Interviewer: The target is the Activator of Hsp90 ATPase homologue 1/2-like C-terminal domain-containing protein from a Chitinophagaceae bacterium.

Target sequence: MESLTLNKKEMAEIHFIKGSINVNANAKEVWAVLTEPDKVKAYLGSAAKTDWKQGSDISWETEQAGTAYQDKGRVLENEANKTLKYTYWSSLAGTEENEENASIISWSLENSMEGLTTLTYLRENIPTLEERAMLEEQLPSMLDEIKRLAEE

Starting minibinder: MSEEERERLKKRAEELLEELVKLKKQAKSAPPEERERLMEIAQEYMEEGREIYKKLSPPDSILAARVQNAALRIKQLLRRQ

Co-folded model of the target and the binder:
Amino acid sequence: MESLTLNKKEMAEIHFIKGSINVNANAKEVWAVLTEPDKVKAYLGSAAKTDWKQGSDISWETEQAGTAYQDKGRVLENEANKTLKYTYWSSLAGTEENEENASIISWSLENSMEGLTTLTYLRENIPTLEERAMLEEQLPSMLDEIKRLAEE
Amino acid sequence: MSEEERERLKKRAEELLEELVKLKKQAKSAPPEERERLMEIAQEYMEEGREIYKKLSPPDSILAARVQNAALRIKQLLRRQ
Repeated sequence: MESLTLNKKEMAEIHFIKGSINVNANAKEVWAVLTEPDKVKAYLGSAAKTDWKQGSDISWETEQAGTAYQDKGRVLENEANKTLKYTYWSSLAGTEENEENASIISWSLENSMEGLTTLTYLRENIPTLEERAMLEEQLPSMLDEIKRLAEE
Repeated sequence: MSEEERERLKKRAEELLEELVKLKKQAKSAPPEERERLMEIAQEYMEEGREIYKKLSPPDSILAARVQNAALRIKQLLRRQ
């Protein structure tokens, strides 16, 4: 029974999810969905407050059900129309806001031909298999919504 | 699915989010003897959100995904106390 009491940090394996989708739009249109406030709110349900510059903070706010909490992050990489990478930390996690406790989200865009972009999502440092499974189940619909918005 | 059923599911997801706001407040100050009970409630809400999520299409399904995410965050909060 003692093995069942291992703390989460010692049992934390690096979990990740990755998925791709082909979007019938150029990289510029896909990039707009990932970065423009109203479009981000449309596919995530929360507006991102940030200038997306490398090193800048990100806050995500929600207005749903009167909940007034902020998730936070920091932009790690921004190569316009190609790569957007940032950290994500939830204020509800009960952990300190730092790199060890943050997930890392990466978006990669490959514009293989005119009007066709492959969008790839990678999320790393997911602390539990349960969270990975939930996020993996949600990923296709999130990518489908980004596709829909970009192809408008 | 009918428009009436779709709207009913969206309304239910909204209700679950409201309940999760209340549950979050309880979880933040939960004494040890209450943590397992609150964990089970969060799990039930998470599973209901998942079932709604499976029935809806984007963008309607986003609200149900938020139910699942909020419930999981509450479970994580309770585990770390």

Every structure and binding outcome here is a computed prediction, with nothing measured.

The first trial is A65S, in the binder's third helix, where alanine grazes target Gln138. What happens?

Designer: It is predicted to be neutral. Serine makes the same faint contact, so its hydroxyl apparently adds little. Alanine stays.

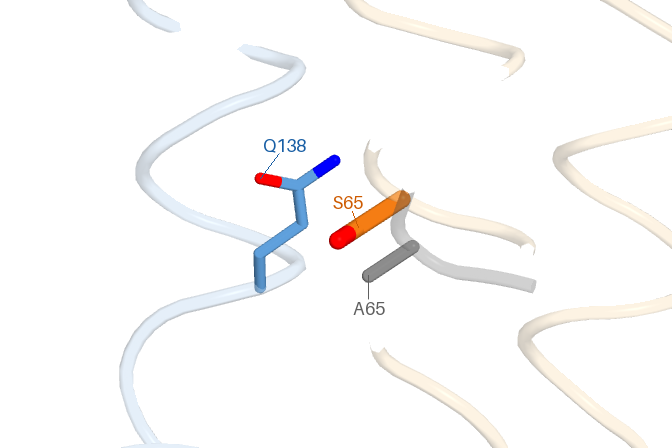
A65S beside target Gln138, with the old side chain gray, the new one orange and target residues blue. Here and below, any dashes link polar atoms that lie close in one sampled model; some don't hold up in repeat predictions, and the text doesn't count them.

Interviewer: Next is L17V+V21S, in the first helix. Leu17 brushes target Gln64, and Val21 has no stable partner.

Designer: Predicted binding is about the same, so neither is kept. Valine rests against Gln64 and serine skims target Thr67, probably too little contact to matter.

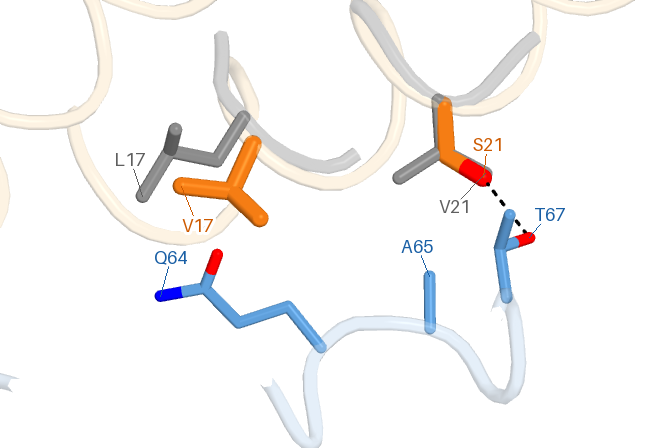
L17V+V21S near target Gln64, Ala65 and Thr67.

Interviewer: What about E14H+V21F? Binder Glu14 only just reaches target Gln64, and Val21 is again free of lasting contacts.

Designer: The pair is predicted to be neutral and is dropped. Histidine lies against target Gln64 and Ala65, hydrogen-bonding to the latter's backbone, while phenylalanine finds no partner. Extra contacts need not bring a gain.

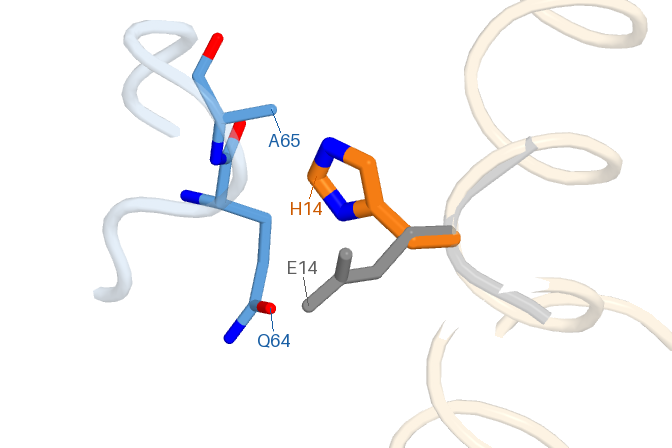
E14H near target Gln64 and Ala65, with the old binder laid onto the new pose.

Interviewer: A70I changes a third-helix alanine that has no consistent target contact.

Designer: That is predicted to bind more tightly, and becomes the best design so far. Isoleucine meets target Tyr69, and binder Met46 now touches target Met134. The larger hydrophobic side chain probably fills space that alanine leaves empty.

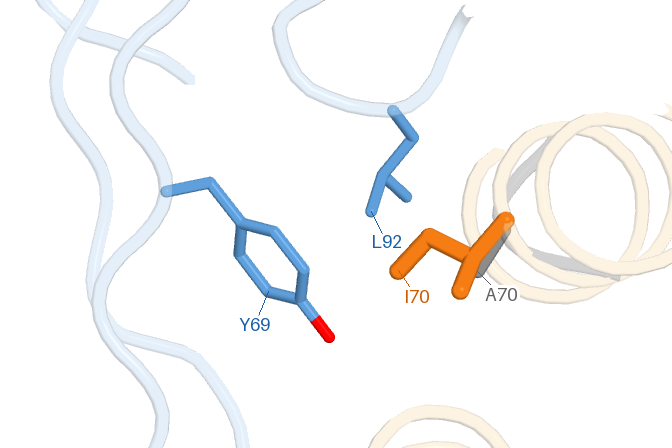
A70I with target Tyr69 and Leu92.

Interviewer: Then E14M+Y53D. Glu14 now has no regular partner. Tyr53, in the second helix, lies against target Gln138 and hydrogen-bonds to its backbone.

Designer: This is a far poorer predicted binder, and is discarded. Methionine touches target Glu63 and aspartate still bonds to Gln138, but the pose shifts, losing contacts with target Leu92 and Glu137. A short, acidic side chain near Glu137 may be responsible, though the mutations aren't separated.

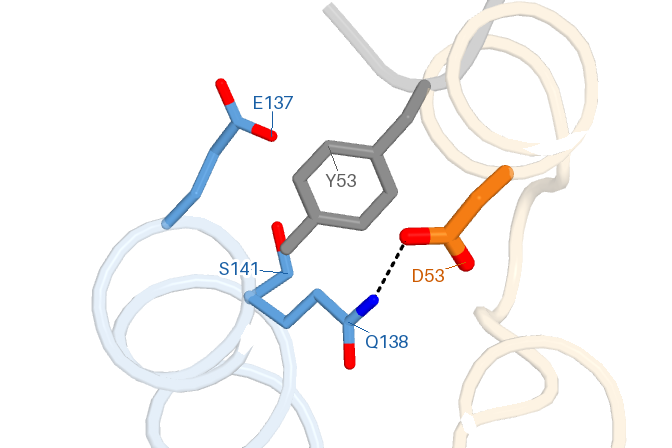
Y53D beside target Glu137, Gln138 and Ser141.

Interviewer: And E14D+L63D? Glu14 remains unpartnered, while Leu63, in the third helix, lightly touches target Gln64.

Designer: It is predicted to be strongly deleterious and is set aside. No reliable pose emerges, so contacts can't explain it. Adding negative charge against an already acidic target is one possible cause.

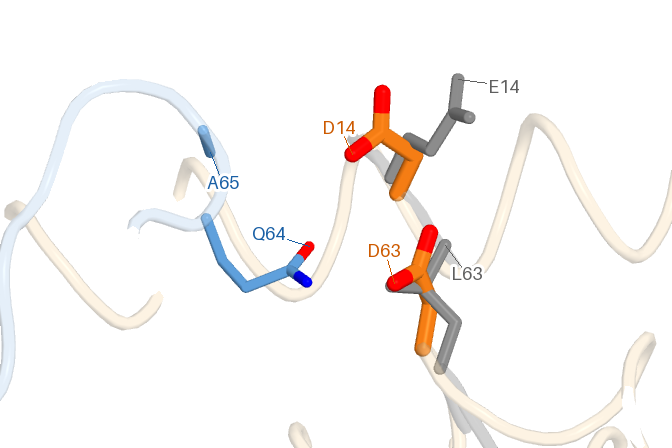
E14D+L63D near target Gln64 and Ala65, with the variant laid onto the earlier design's pose.

Interviewer: Y53R replaces the tyrosine that holds target Gln138.

Designer: Predicted binding is tighter, making this the best design so far. Arginine lies along target Glu137 and Gln138 and forms a salt bridge with Glu137. Binder Gln68 also gains a hydrogen bond to Gln138, and Ile70 reaches target Leu92. Arginine likely preserves tyrosine's reach while adding a complementary charge.

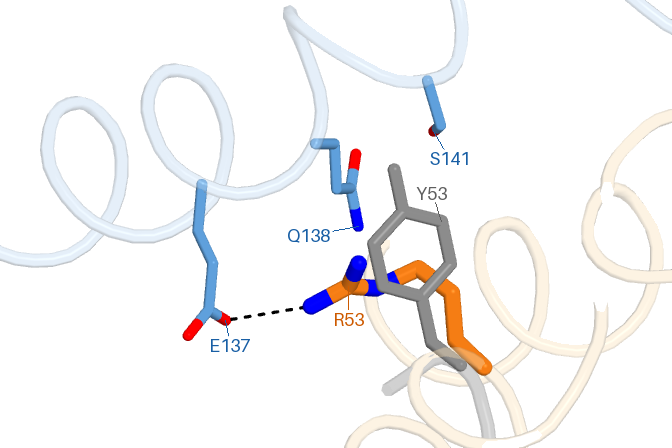
Y53R beside target Glu137, Gln138 and Ser141.

Interviewer: How does Q26E fare? That first-helix glutamine makes no sustained target contact.

Designer: The prediction hardly moves, and glutamine stays. Glutamate is likewise away from the target, which probably explains the indifference, although binder Ile70 loses touch with target Leu92.

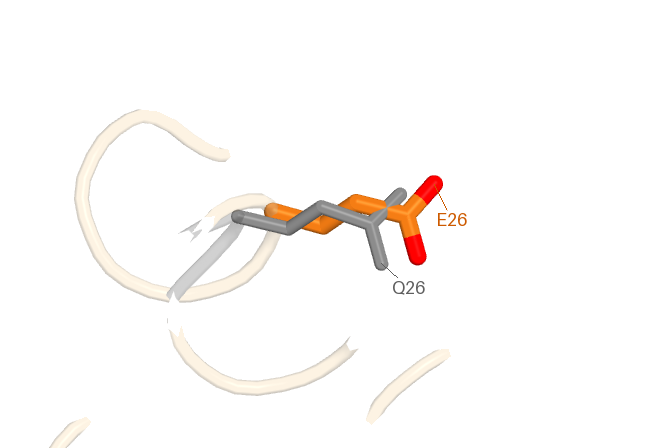
Q26E, with no target residue close enough to draw.

Interviewer: Now K28M+R73Q. Lys28, in the first helix, has no partner. Arg73, in the third, touches target Leu92 and forms a salt bridge with Glu131, but sits near the target's positive Arg123.

Designer: The combination is predicted to be neutral and isn't adopted. Methionine stays unengaged, while glutamine keeps Leu92 and hydrogen-bonds to target Ser90. Losing an attraction and a repulsion together may roughly cancel.

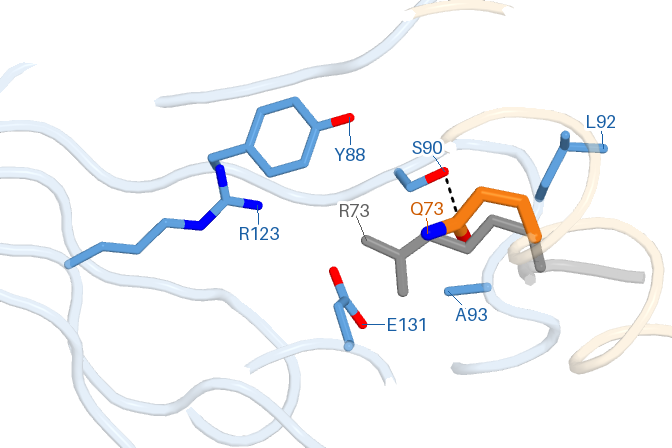
R73Q among target Ser90, Leu92, Arg123, Glu131 and their neighbors.

Interviewer: L17F changes the binder leucine that now rests on target Gln64.

Designer: It is an equally good predicted binder, so leucine remains. The ring touches the same glutamine, apparently offering little extra.

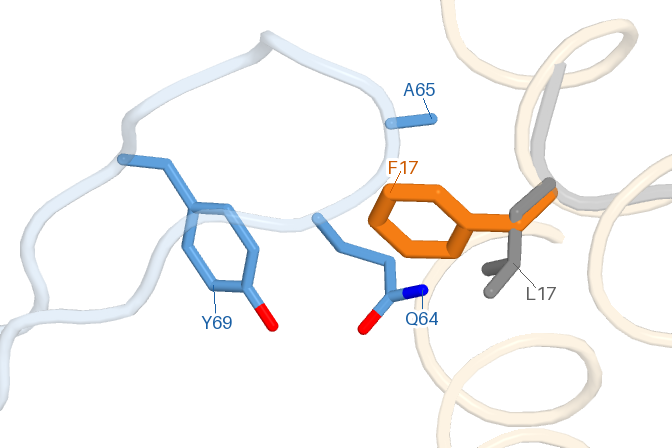
L17F near target Gln64, Ala65 and Tyr69.

Interviewer: What of R53N+Q76I? Arg53 engages target Glu137 and Gln138, and Gln76, in the third helix, hydrogen-bonds to target Glu131.

Designer: That is predicted to bind much more weakly, and both are rejected. Asparagine scarcely reaches Gln138, isoleucine has no stable contact, and binder Arg79 loses its salt bridge to target Glu130. Either lost polar anchor could account for it.

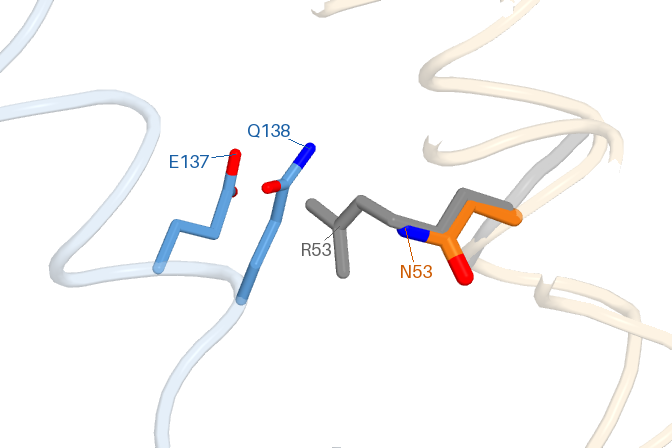
R53N near target Glu137 and Gln138.

Interviewer: R53A mutates that same arginine alone, from its place against target Glu137 and Gln138.

Designer: The predicted effect is strongly deleterious, so arginine stays. Alanine only brushes Gln138, the pose shifts, and binder Arg50 also lets go of Glu137. With aspartate and asparagine appearing in poor variants too, this position seems to need a long side chain.

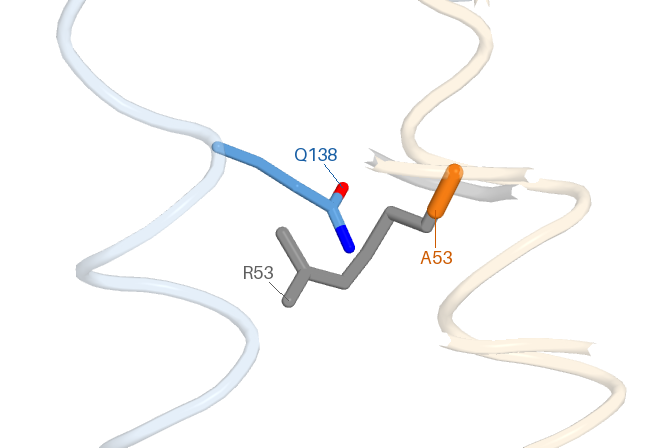
R53A near target Gln138, with the old binder laid onto the new pose.

Interviewer: Next, K24H+M46Y. Lys24, in the first helix, contacts target Leu92, and Met46, in the second, contacts target Met134.

Designer: This better predicted binder takes over as the best design so far. Histidine touches target Tyr69 as well as Leu92, and tyrosine keeps Met134. Rings may cover these nonpolar surfaces more fully, but neither mutation can be credited alone.

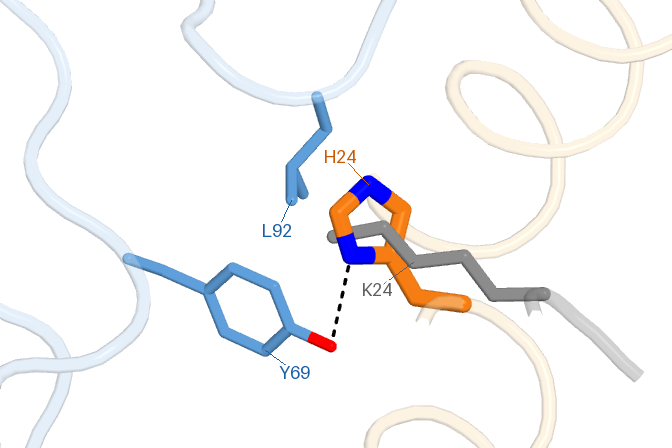
K24H with target Tyr69 and Leu92.

Interviewer: And P58T+Q76Y? Pro58, in the loop before the third helix, sits against target Ser141 and Glu145. Gln76 touches target Ala93 and bonds to Glu131.

Designer: It is predicted to bind more weakly and isn't kept. Threonine adds a hydrogen bond to Glu145, and tyrosine bonds to target Thr128 and Glu131, although contacts with target Gly45 and Ala93 disappear. The contacts don't clearly explain the decline; losing proline's rigidity might contribute.

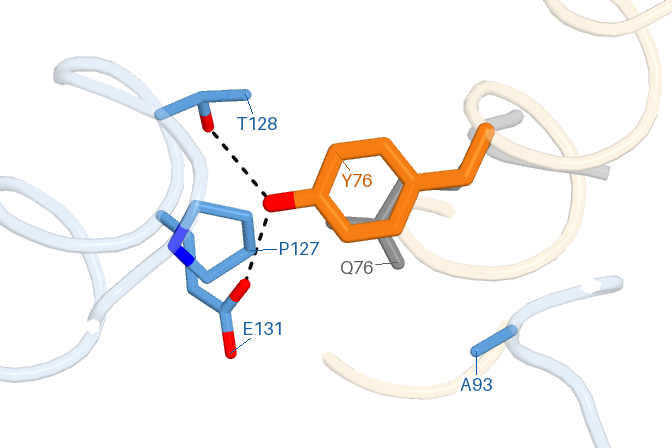
Q76Y among target Ala93, Pro127, Thr128 and Glu131.

Interviewer: In Y46Q+R66E, Tyr46 starts against target Met134, and Arg66, in the third helix, bonds to the backbone of target Gly45.

Designer: Together they are predicted to be neutral, and the best design so far stands. Glutamine skims target Glu130 and Met134, and glutamate has no lasting partner. Binder Arg50 regains contact with target Glu137, perhaps compensating. Neither original residue looks essential.

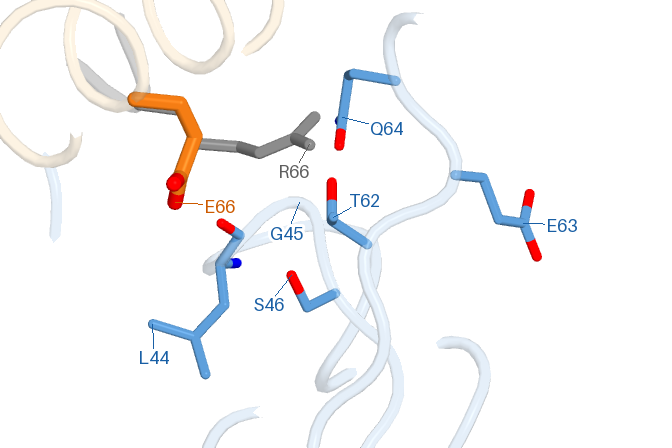
R66E near target Gly45, Thr62, Glu63, Gln64 and their neighbors.

Interviewer: H24Q replaces the histidine touching target Tyr69 and Leu92.

Designer: Predicted binding is essentially unchanged, so histidine is retained. The pose shifts, and glutamine hydrogen-bonds to the Leu92 backbone. Several side chains seem able to serve here.

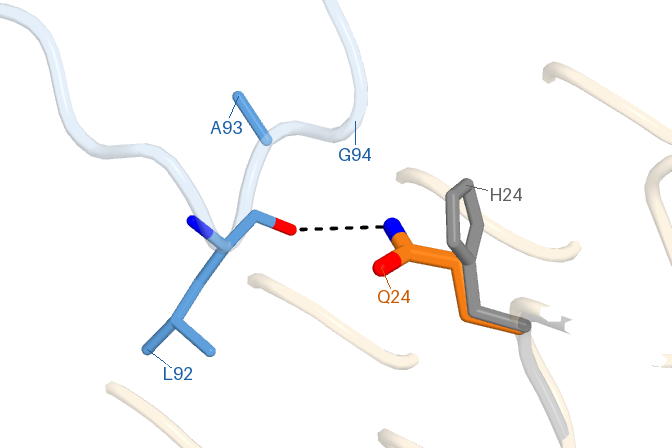
H24Q near target Leu92, Ala93 and Gly94, with the old binder laid onto the new pose.

Interviewer: Then L17F+R73Q. Leu17 rests on target Gln64. Arg73 touches target Ser90 and Leu92 and pairs with Glu131, still close to Arg123.

Designer: The pair is predicted to be beneficial and becomes the best design so far. Phenylalanine spans target Gln64 and Tyr69. Glutamine keeps Leu92 and hydrogen-bonds to Glu131, presumably without the repulsion from Arg123. Both appeared in neutral trials earlier, so the gain may depend on their pairing or on the intervening K24H+M46Y.

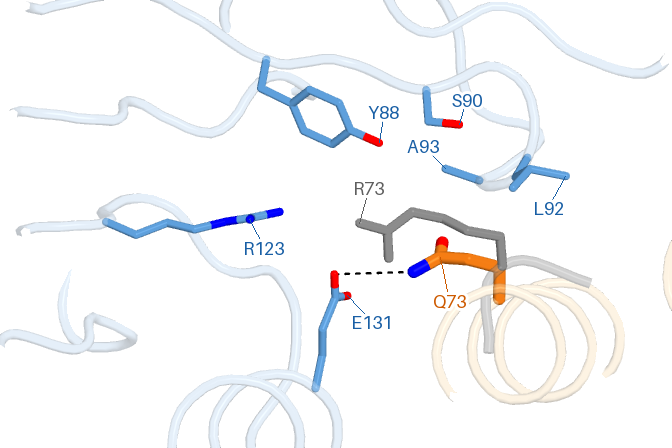
R73Q among target Ser90, Leu92, Arg123, Glu131 and their neighbors.

Interviewer: What about L72R? This third-helix leucine nestles against target Glu130, Glu131 and Met134.

Designer: It is a much poorer predicted binder, so leucine stays. Arginine forms salt bridges with both glutamates, yet the pose shifts, both it and binder Tyr46 are parted from Met134, and binder His24 leaves target Leu92. Charge pairing apparently can't replace the hydrophobic fit.

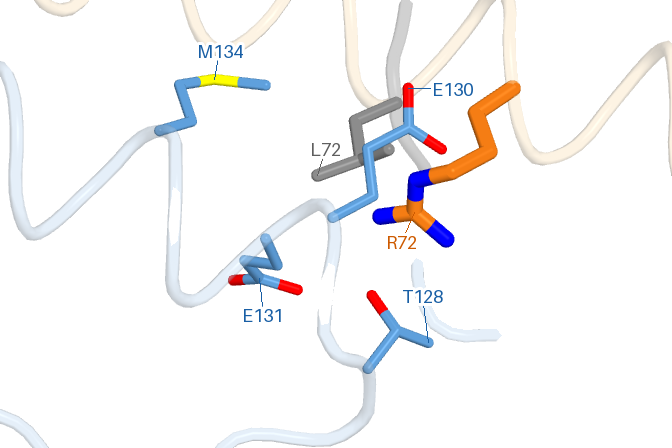
L72R among target Thr128, Glu130, Glu131 and Met134.

Interviewer: And Q73E+R80K? Gln73 touches target Leu92 and bonds to Glu131. Arg80, near the binder's end, bonds to the backbone of target Ala93.

Designer: Predicted binding is far weaker, and neither is kept. Both new residues lack stable contacts, and the pose shifts. Glutamate may be repelled by target Glu131, though the lost Arg80 bond could also matter.

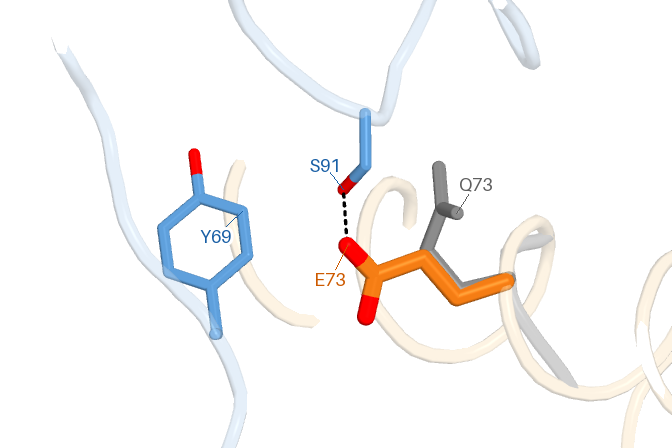
Q73E with target Tyr69 and Ser91, with the old binder laid onto the new pose.

Interviewer: Which design is best overall?

Designer: The one carrying L17F+K24H+M46Y+Y53R+A70I+R73Q, a far better predicted binder than the start, with a confidently modelled interface.

Final sequence: MSEEERERLKKRAEELFEELVKLHKQAKSAPPEERERLMEIAQEYYEEGREIRKKLSPPDSILAARVQNIALQIKQLLRRQ

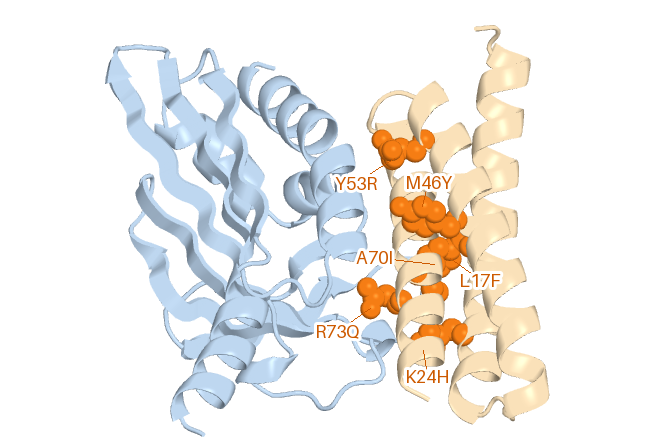
The final complex, with the target pale blue, the binder pale orange and the mutated side chains as orange spheres.

Interviewer: What does this target want from a binder?

Designer: The predictions favor hydrophobic contact bordered by long polar side chains. Binder Leu72 covers target Met134, joined by Tyr46, Gln68 and Asn69. A bulky nonpolar Ile70 suits the target's Tyr69 and Leu92 patch, flanked by the more replaceable Phe17 and His24. Binder Ile62 meets target Tyr43 and Leu44, and Pro58 meets Ser141 and Glu145.

For the target's glutamates, they favor a long, positive Arg53 at Glu137, alongside Arg50, and uncharged hydrogen-bonding glutamines at binder positions 73 and 76 for Glu131. Binder Lys75 and Arg79 pair with Glu130, though neither is varied.

They argue against shortening Arg53 or swapping Leu72 for a charged residue. Less certainly, since these come only in pairs, they disfavor acids at binder positions 63 and 73 and bulky replacements for Gln76.